Shaping a nanobody against tropinone reductase

The target is tropinone reductase, a member of the short-chain dehydrogenase/reductase family. The site is a mostly helical surface with a short stretch of strand, where acidic residues border a hydrophobic patch.

Target sequence: MTQQRWRLDGQTALITGASAGIGLAIAHELAGLGADLMIVGRDLDMLESARDELLDVYPQHQVHALAADVSDDEDRRQILDWVEDHADGLHILVNNAGGNITKPATEYSEDEWRGIFETNLFSAFELSRYAHPLLARHASSAIVNVGSVSGLTHVRSGVVYGMTKAAMHQMTRNLAVEWAEDGIRVNAVAPWYIRTRRTSGPLSDTDYYEEVIGRTPMRRIGEPEEVASAVGFLCLPASSYVTGECIAVDGGFLRYGF

Starting nanobody: QVQLQESGGGSVQAGGSLRLSCVASGSVDKIRWTDWYRQAPGKQRELVAGIGRYGATFYGDFVKGRFTISRDNAKNTVYLQMDSLKPEDTAVYYCAAITRDSGGKKIVYWGHGTQVTVSS

The predicted pose of the binder on its target:
Amino acid sequence: MTQQRWRLDGQTALITGASAGIGLAIAHELAGLGADLMIVGRDLDMLESARDELLDVYPQHQVHALAADVSDDEDRRQILDWVEDHADGLHILVNNAGGNITKPATEYSEDEWRGIFETNLFSAFELSRYAHPLLARHASSAIVNVGSVSGLTHVRSGVVYGMTKAAMHQMTRNLAVEWAEDGIRVNAVAPWYIRTRRTSGPLSDTDYYEEVIGRTPMRRIGEPEEVASAVGFLCLPASSYVTGECIAVDGGFLRYGF
Amino acid sequence: QVQLQESGGGSVQAGGSLRLSCVASGSVDKIRWTDWYRQAPGKQRELVAGIGRYGATFYGDFVKGRFTISRDNAKNTVYLQMDSLKPEDTAVYYCAAITRDSGGKKIVYWGHGTQVTVSS
Repeated sequence: MTQQRWRLDGQTALITGASAGIGLAIAHELAGLGADLMIVGRDLDMLESARDELLDVYPQHQVHALAADVSDDEDRRQILDWVEDHADGLHILVNNAGGNITKPATEYSEDEWRGIFETNLFSAFELSRYAHPLLARHASSAIVNVGSVSGLTHVRSGVVYGMTKAAMHQMTRNLAVEWAEDGIRVNAVAPWYIRTRRTSGPLSDTDYYEEVIGRTPMRRIGEPEEVASAVGFLCLPASSYVTGECIAVDGGFLRYGF
Repeated sequence: QVQLQESGGGSVQAGGSLRLSCVASGSVDKIRWTDWYRQAPGKQRELVAGIGRYGATFYGDFVKGRFTISRDNAKNTVYLQMDSLKPEDTAVYYCAAITRDSGGKKIVYWGHGTQVTVSS
């Protein structure tokens, strides 16, 4: 009884940005809980490598991969067509694909800031809308949006990134209320600094690294698996009364006022 | 209604290459995906590769970068380039077109298949 509430057996999850980093860790977490996977990423070689890795660890599960760019509207439609036409239902959507360009507010080109919105916000909103009919077919289903502490307070990632993540957090609350009667829970996680390929460059600067951990009560960088565990919980039957929430995965960063 | 015609099968030595073609006719504008499946004697039919209306692709587990799916929209033709062929790739290869009717019901059209034989 209790063990089943902590399993995803018989469920299928769609994960965007899944070829590396937090997205791949989420894929591992959900497969470990019993889910079949539909993974999406832009780089086919990296995505196939991720799929092979997952199948090596979870040979009893289905792992399907589609090379697609979530910032492209035609690709967004194609992702859901692929899921609908090749999967046995859809129970979980994880909106994890994202990107950033850090600049002062006055220095972004229109293409740059619009592109960040397309990747981080419009993709998540459009994919959620397109997935709604598939998710609503089940007694219970879940969406998890991978947000950021940047959507909750100032950090040095730039204003456009912050706006997209703040909007994603508000979208989470709105859709949670609107889709509750359809059996769809909608939640978010808000990571602080997590060890990924994208963060390895900034973190190689010793002074910047010291600033980051100095602002972090746990005095360390988070690992992708630590974000994935929170995402996994929000997907489980064990979290069936949790919707419209945001779990900060930040080592205490947001609670440190000084 | 969609009709599919496969071609390009044949016999080849291990390590060789073949290129399969699938020509679609009829209501080709309704095709969402064109997939290649294969079936060896005594085994279940298994997905080899698929290509979507907008160019996204996916591949089955056993492919491991050896096969490439592509499309020529002007000819309504989907290709499967098969390189580094192994004896275990011996099977009948089928083209399938996935469509939906006006009510959203999935309809799959199958070709007749083309034999691929890989000898050691």

All structures and outcomes here are computed, so they are plausible predictions that no measurement has confirmed. Residues are numbered sequentially along each chain, without an antibody scheme.

Initially, the binder's Trp33 in CDR1 and Phe58 in CDR2, two of its binding loops, rest against target Leu66, Trp82 and His86. Binder Arg32 and Arg100 pair with nearby acids, and the CDR2 backbone hydrogen-bonds to target Gln78. Each variant is built on and compared with the best design so far, called the template.

Does changing Arg32 to Glu and Gly55 to Trp hurt or help binding? Prediction: It hurts badly. In the template, Arg32 forms salt bridges with target Asp81, Glu84 and Asp85, and the Gly55 backbone bonds to target Gln78. The variant has no reliable placement. Glutamate probably repels those acids, though the bulky tryptophan may contribute.

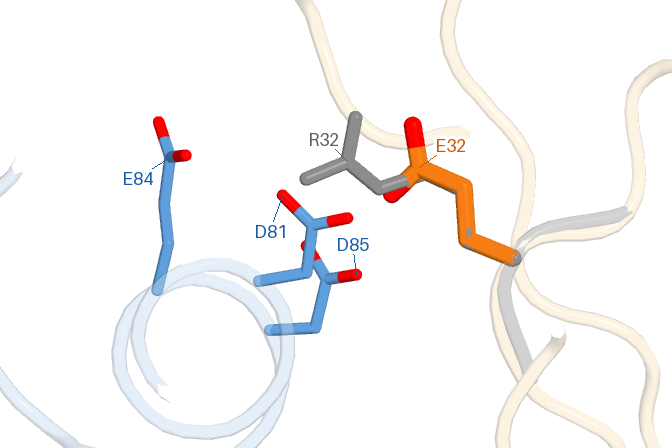
Arg32 to Glu overlaid on the template's pose, with the old side chain gray, the new one orange, and target Asp81, Glu84 and Asp85 blue. In every panel, a dashed line is a polar contact in that particular model; the description keeps to bonds found in a majority of the models.

Do Phe58 to Arg and Ile98 to Tyr make this a better binder? Prediction: No, a far worse one. Phe58 covers the hydrophobic patch, while Ile98 in CDR3 lies against target Asp85 and His86. With both replaced, no convincing complex forms. Burying a charge in the patch could be costly, but neither replacement is tested alone.

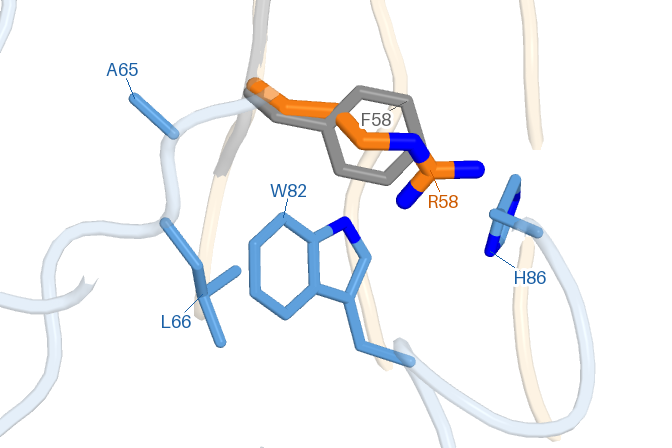
Phe58 to Arg on the template's pose, beside target Leu66, Trp82 and His86.

Is there a binding penalty from Arg32 to Thr with Asp35 to His? Prediction: Yes, a large one. Threonine cannot make arginine's salt bridges, and histidine replaces the CDR1 aspartate that hydrogen-bonds to target His86. Either could explain why the binder's position becomes uncertain.

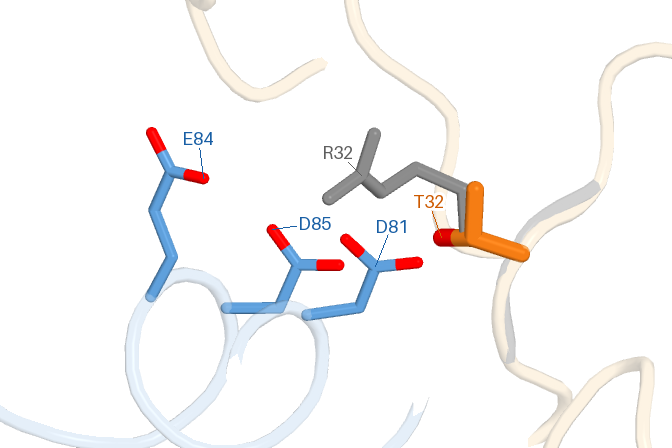
Arg32 to Thr on the template's pose, facing target Asp81, Glu84 and Asp85.

Would ordering Arg100 to Leu give me a better binder? Prediction: Yes, a better binder. This CDR3 arginine forms salt bridges with target Glu84 and Asp85, whereas leucine makes no lasting contact. The benefit may arise elsewhere: binder Trp33 leaves target Leu66 to touch Asp81 and hydrogen-bond to Asp85, and binder Tyr54 gains a backbone bond to target Gln78. This variant becomes the template.

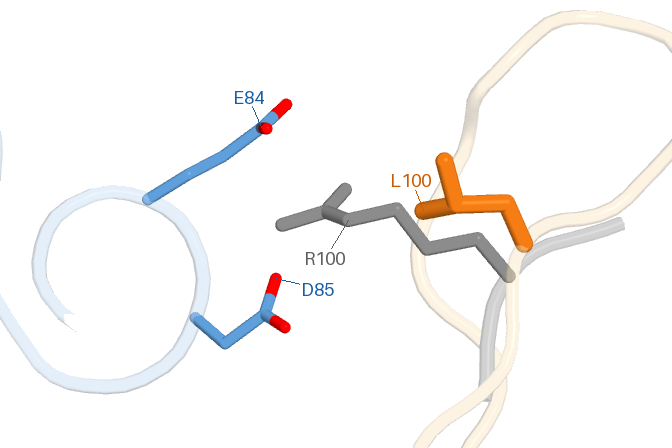
Arg100 to Leu, near target Glu84 and Asp85.

Would Tyr54 to Leu be a step backward? Prediction: Yes, binding worsens sharply. Leucine keeps this CDR2 position's contacts with target Glu74 and Gln78, so local contacts do not explain the drop. The damage may be indirect, since binder Trp33 loses its hold on target Asp81 and Asp85, and binder Arg53 loses its salt bridge to Asp81.

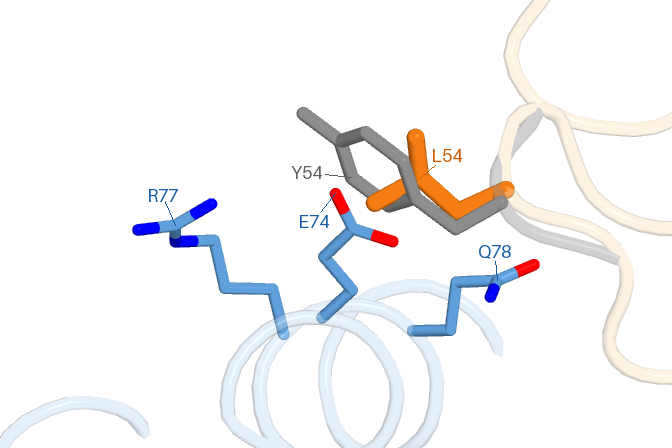
Tyr54 to Leu, with target Glu74, Arg77 and Gln78.

Does Arg53 to His help binding or hurt it? Prediction: It hurts greatly. Arg53 in CDR2 pairs with target Asp81, and the variant finds no dependable binding position. Histidine, shorter and mostly neutral, is probably a poor substitute in that salt bridge.

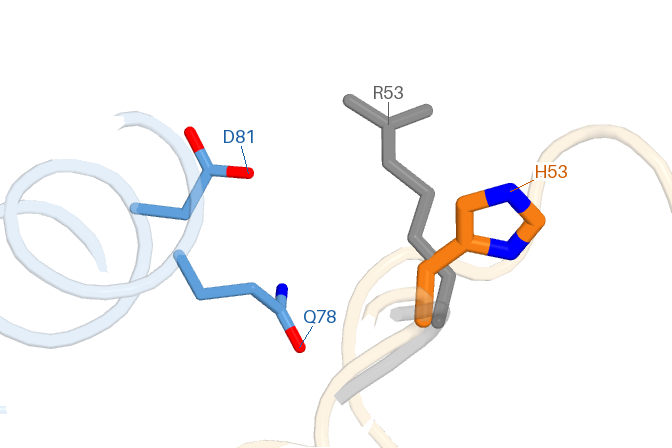
Arg53 to His on the template's pose, near target Gln78 and Asp81.

Do Tyr54 to His and Phe58 to Tyr improve the binder? Prediction: No, they make it much worse. Tyr54 lies against target Glu74 and Gln78, and Phe58 against the hydrophobic patch, but the variant cannot be placed with confidence. An added hydroxyl may suit that patch poorly, although the two effects cannot be separated.

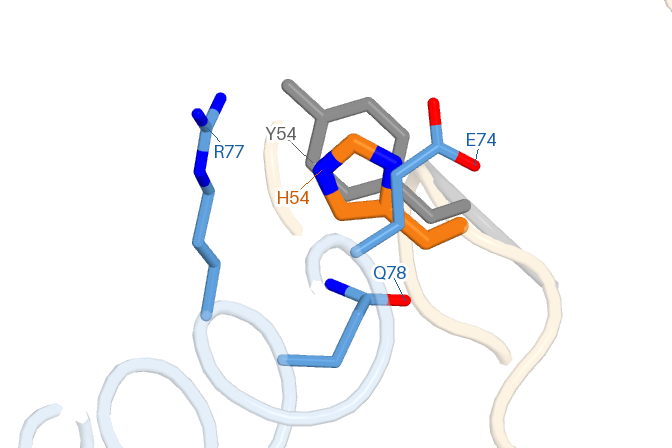
Tyr54 to His on the template's pose, with target Glu74, Arg77 and Gln78.

Any binding penalty from Thr57 to Phe? Prediction: None; it's a bonus. Threonine in CDR2 only grazes target Leu66 and Ala67. Phenylalanine settles against target Leu44 and Ala67, and its backbone hydrogen-bonds to that of Ala67. Binder Trp33 trades its Asp85 bond for renewed contact with target Leu66, and binder Tyr59 meets target Leu44. Fuller hydrophobic coverage likely helps, and Phe57 joins the template.

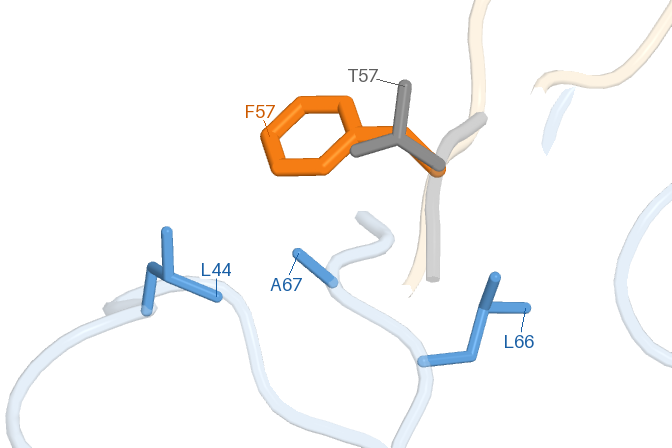
Thr57 to Phe, beside target Leu44, Leu66 and Ala67.

Would ordering Leu100 to Arg with Val108 to Ile get me a better binder? Prediction: Yes, a better one. Arginine recovers its salt bridges with target Glu84 and Asp85 and its hydrogen bond to the Glu84 backbone. Position 108, also in CDR3, has no stable target contact either way. Since removing this arginine helped earlier, the gain may depend on Ile108 or on Phe57 now being present. Both replacements are kept.

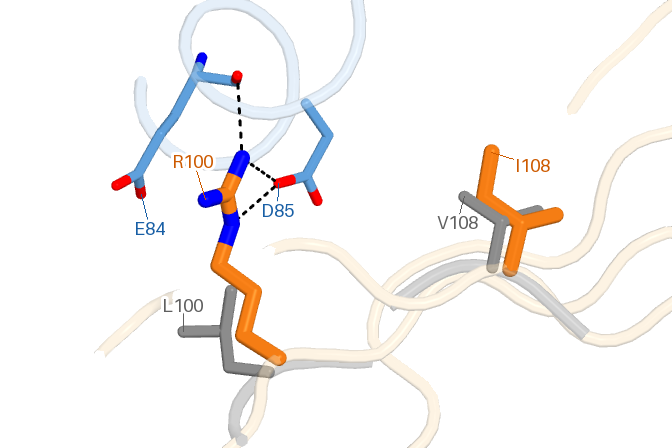
Leu100 to Arg and Val108 to Ile, with target Glu84 and Asp85.

Would Phe57 to Lys with Ile108 to Val set the binder back? Prediction: Yes, binding worsens. Lysine preserves the backbone bond to target Ala67 but loses the ring's packing against Leu44 and Ala67, and binder Asp61 stops resting on target Arg51. Lost packing is a plausible cause, though position 108 could matter indirectly.

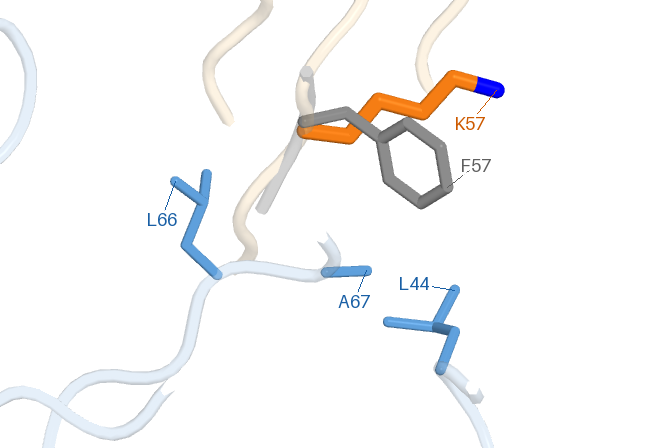
Phe57 to Lys, beside target Leu44, Leu66 and Ala67.

Does Gly52 to Val hurt or help? Prediction: It hurts binding severely. This CDR2 glycine just brushes target Gln78, yet with valine no trustworthy pose emerges. A branched side chain may crowd the loop or distort its backbone.

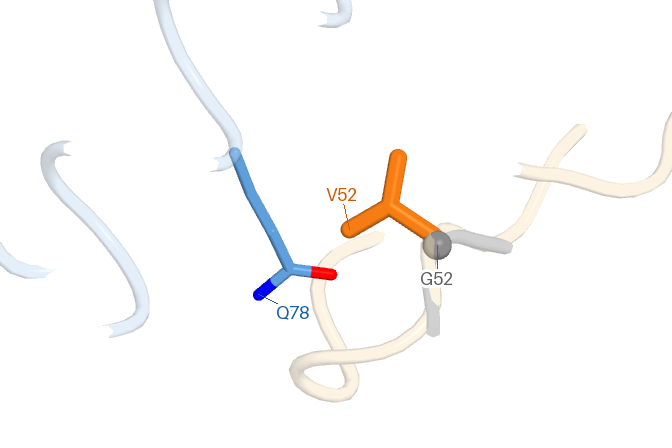
Gly52 to Val on the template's pose, near target Gln78.

Do Asp35 to Ser and Tyr54 to Ser make a better binder? Prediction: No, a worse one. Ser35 gives up the hydrogen bond to target His86. Ser54 still touches target Glu74 and Gln78 and adds a bond to Asp75, but binder residues 54 to 56 lose their backbone bonds to Gln78. These losses seem to outweigh the gains, which include a bond from binder Trp33 to target Asp85.

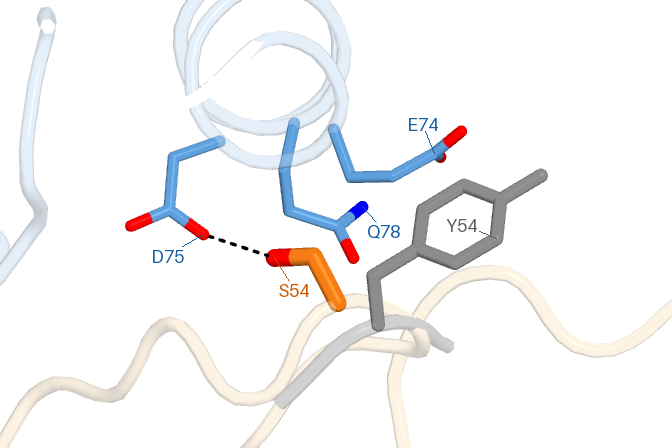
Tyr54 to Ser, with target Glu74, Asp75 and Gln78.

Does Phe57 to Ile carry a binding penalty? Prediction: Yes, a heavy one. Isoleucine only skims target Leu66 and Ala67, losing the Leu44 contact and the backbone bond to Ala67. Binder Arg53 also loses a backbone bond to target Gln78. Hydrophobicity alone appears insufficient: lysine, which keeps the backbone pairing, belongs to a less damaged variant.

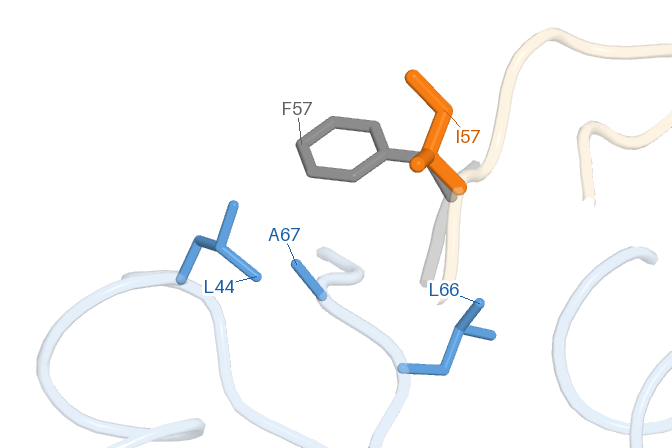
Phe57 to Ile, beside target Leu44, Leu66 and Ala67.

Would I get a better binder by ordering Trp33 to Phe with Gly55 to Arg? Prediction: Yes, a better binder. The smaller ring stays against target Trp82 and His86 and gains Asp81, while leaving Leu66, Gln78 and Asp85. Arg55 exchanges glycine's backbone bond to Gln78 for salt bridges with target Asp72 and Asp75, a natural charge match. Binder Tyr54 and Asp61 shed some packing. Neither replacement can take sole credit, and both enter the template.

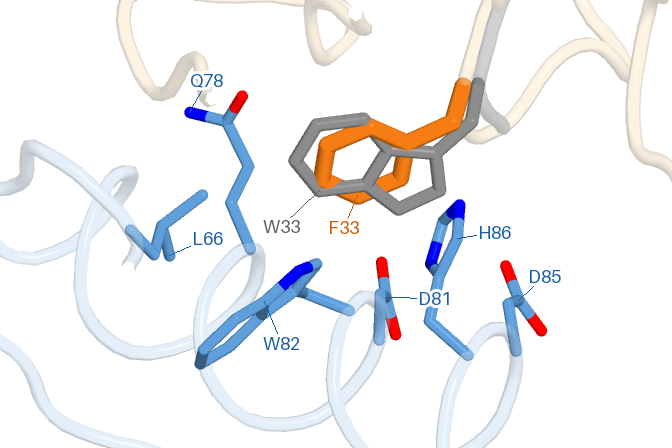
Trp33 to Phe, among target Leu66, Gln78, Asp81, Trp82, Asp85 and His86.

Would Phe33 to Val with Tyr54 to Thr be a step backward? Prediction: Yes, a long one. Small branched side chains replace the rings lying on target Asp81, Trp82 and His86 and on target Glu74, and the binding arrangement becomes unclear. Lost aromatic packing at either position could be responsible.

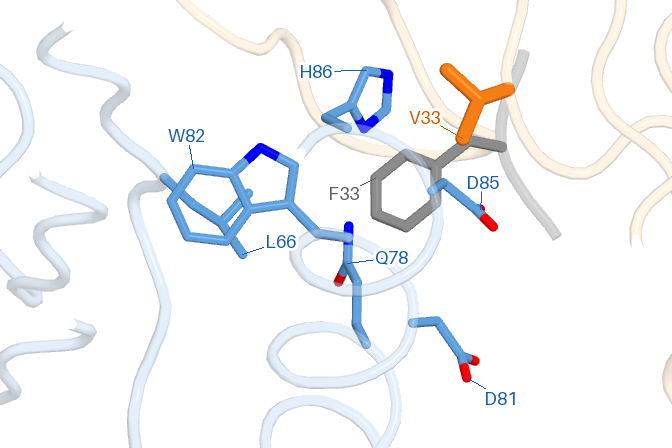
Phe33 to Val, with target residues including Asp81, Trp82 and His86.

Do Tyr54 to His and Arg55 to Asn hurt or help binding? Prediction: Neither. His54 keeps tyrosine's contacts and adds a hydrogen bond to target Asp72. Asn55 swaps the salt bridges for a backbone bond to target Asp75, while binder Ala56 loses its bond to target Gln78. The exchanges may roughly cancel, and the template stays.

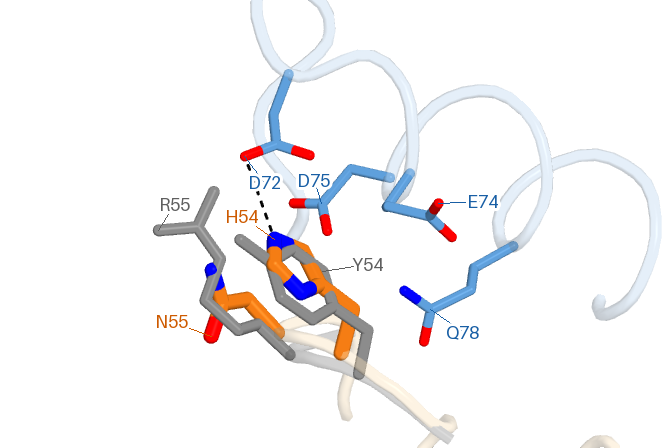
Tyr54 to His and Arg55 to Asn, with target Asp72, Glu74, Asp75 and Gln78.

Does Arg55 to His make this a better binder? Prediction: No, it's about the same. A hydrogen bond to target Asp75 replaces the salt bridges. At target Gln78, binder Tyr54 regains packing and binder Ala56 loses its backbone bond. A positive charge at 55 therefore seems dispensable, and the template is unchanged.

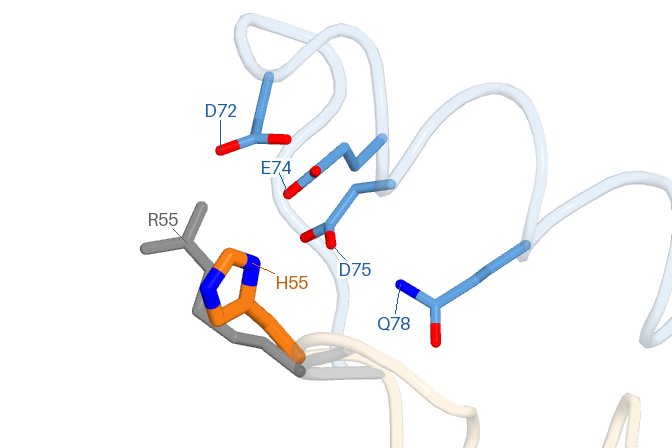
Arg55 to His, with target Asp72, Glu74, Asp75 and Gln78.

The best design carries Trp33 to Phe, Gly55 to Arg, Thr57 to Phe and Val108 to Ile. It is predicted to be a far better binder than the starting nanobody, with a confidently modelled interface.

Final sequence: QVQLQESGGGSVQAGGSLRLSCVASGSVDKIRFTDWYRQAPGKQRELVAGIGRYRAFFYGDFVKGRFTISRDNAKNTVYLQMDSLKPEDTAVYYCAAITRDSGGKKIIYWGHGTQVTVSS

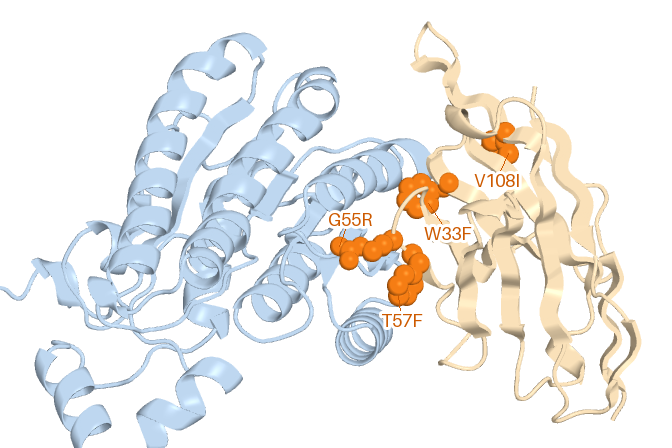
The final complex, with the target pale blue, the binder pale orange and side chains that differ from the start as orange spheres.

The predictions favor a binder with aromatic rings on the hydrophobic surface and positive charges along the acidic helix. Binder Phe57 covers target Leu44 and pairs with the Ala67 backbone, while binder Phe33 and Phe58 share target Trp82 and His86. Binder Arg53 meets target Asp81. Binder Arg32 and Asp35 also look worth keeping, though their evidence comes from paired replacements.

The predictions leave some freedom. Binder position 55 accepts arginine or histidine near target Asp75, and asparagine alongside His54, while the value of Arg100 appears to depend on context. They favor keeping Gly52, a ring at 54 and the CDR2 backbone close to target Gln78. They argue against valine at 52, histidine at 53, leucine at 54 and isoleucine at 57 and, less directly, against an acid at 32, a small side chain at 33 or added polarity at 58.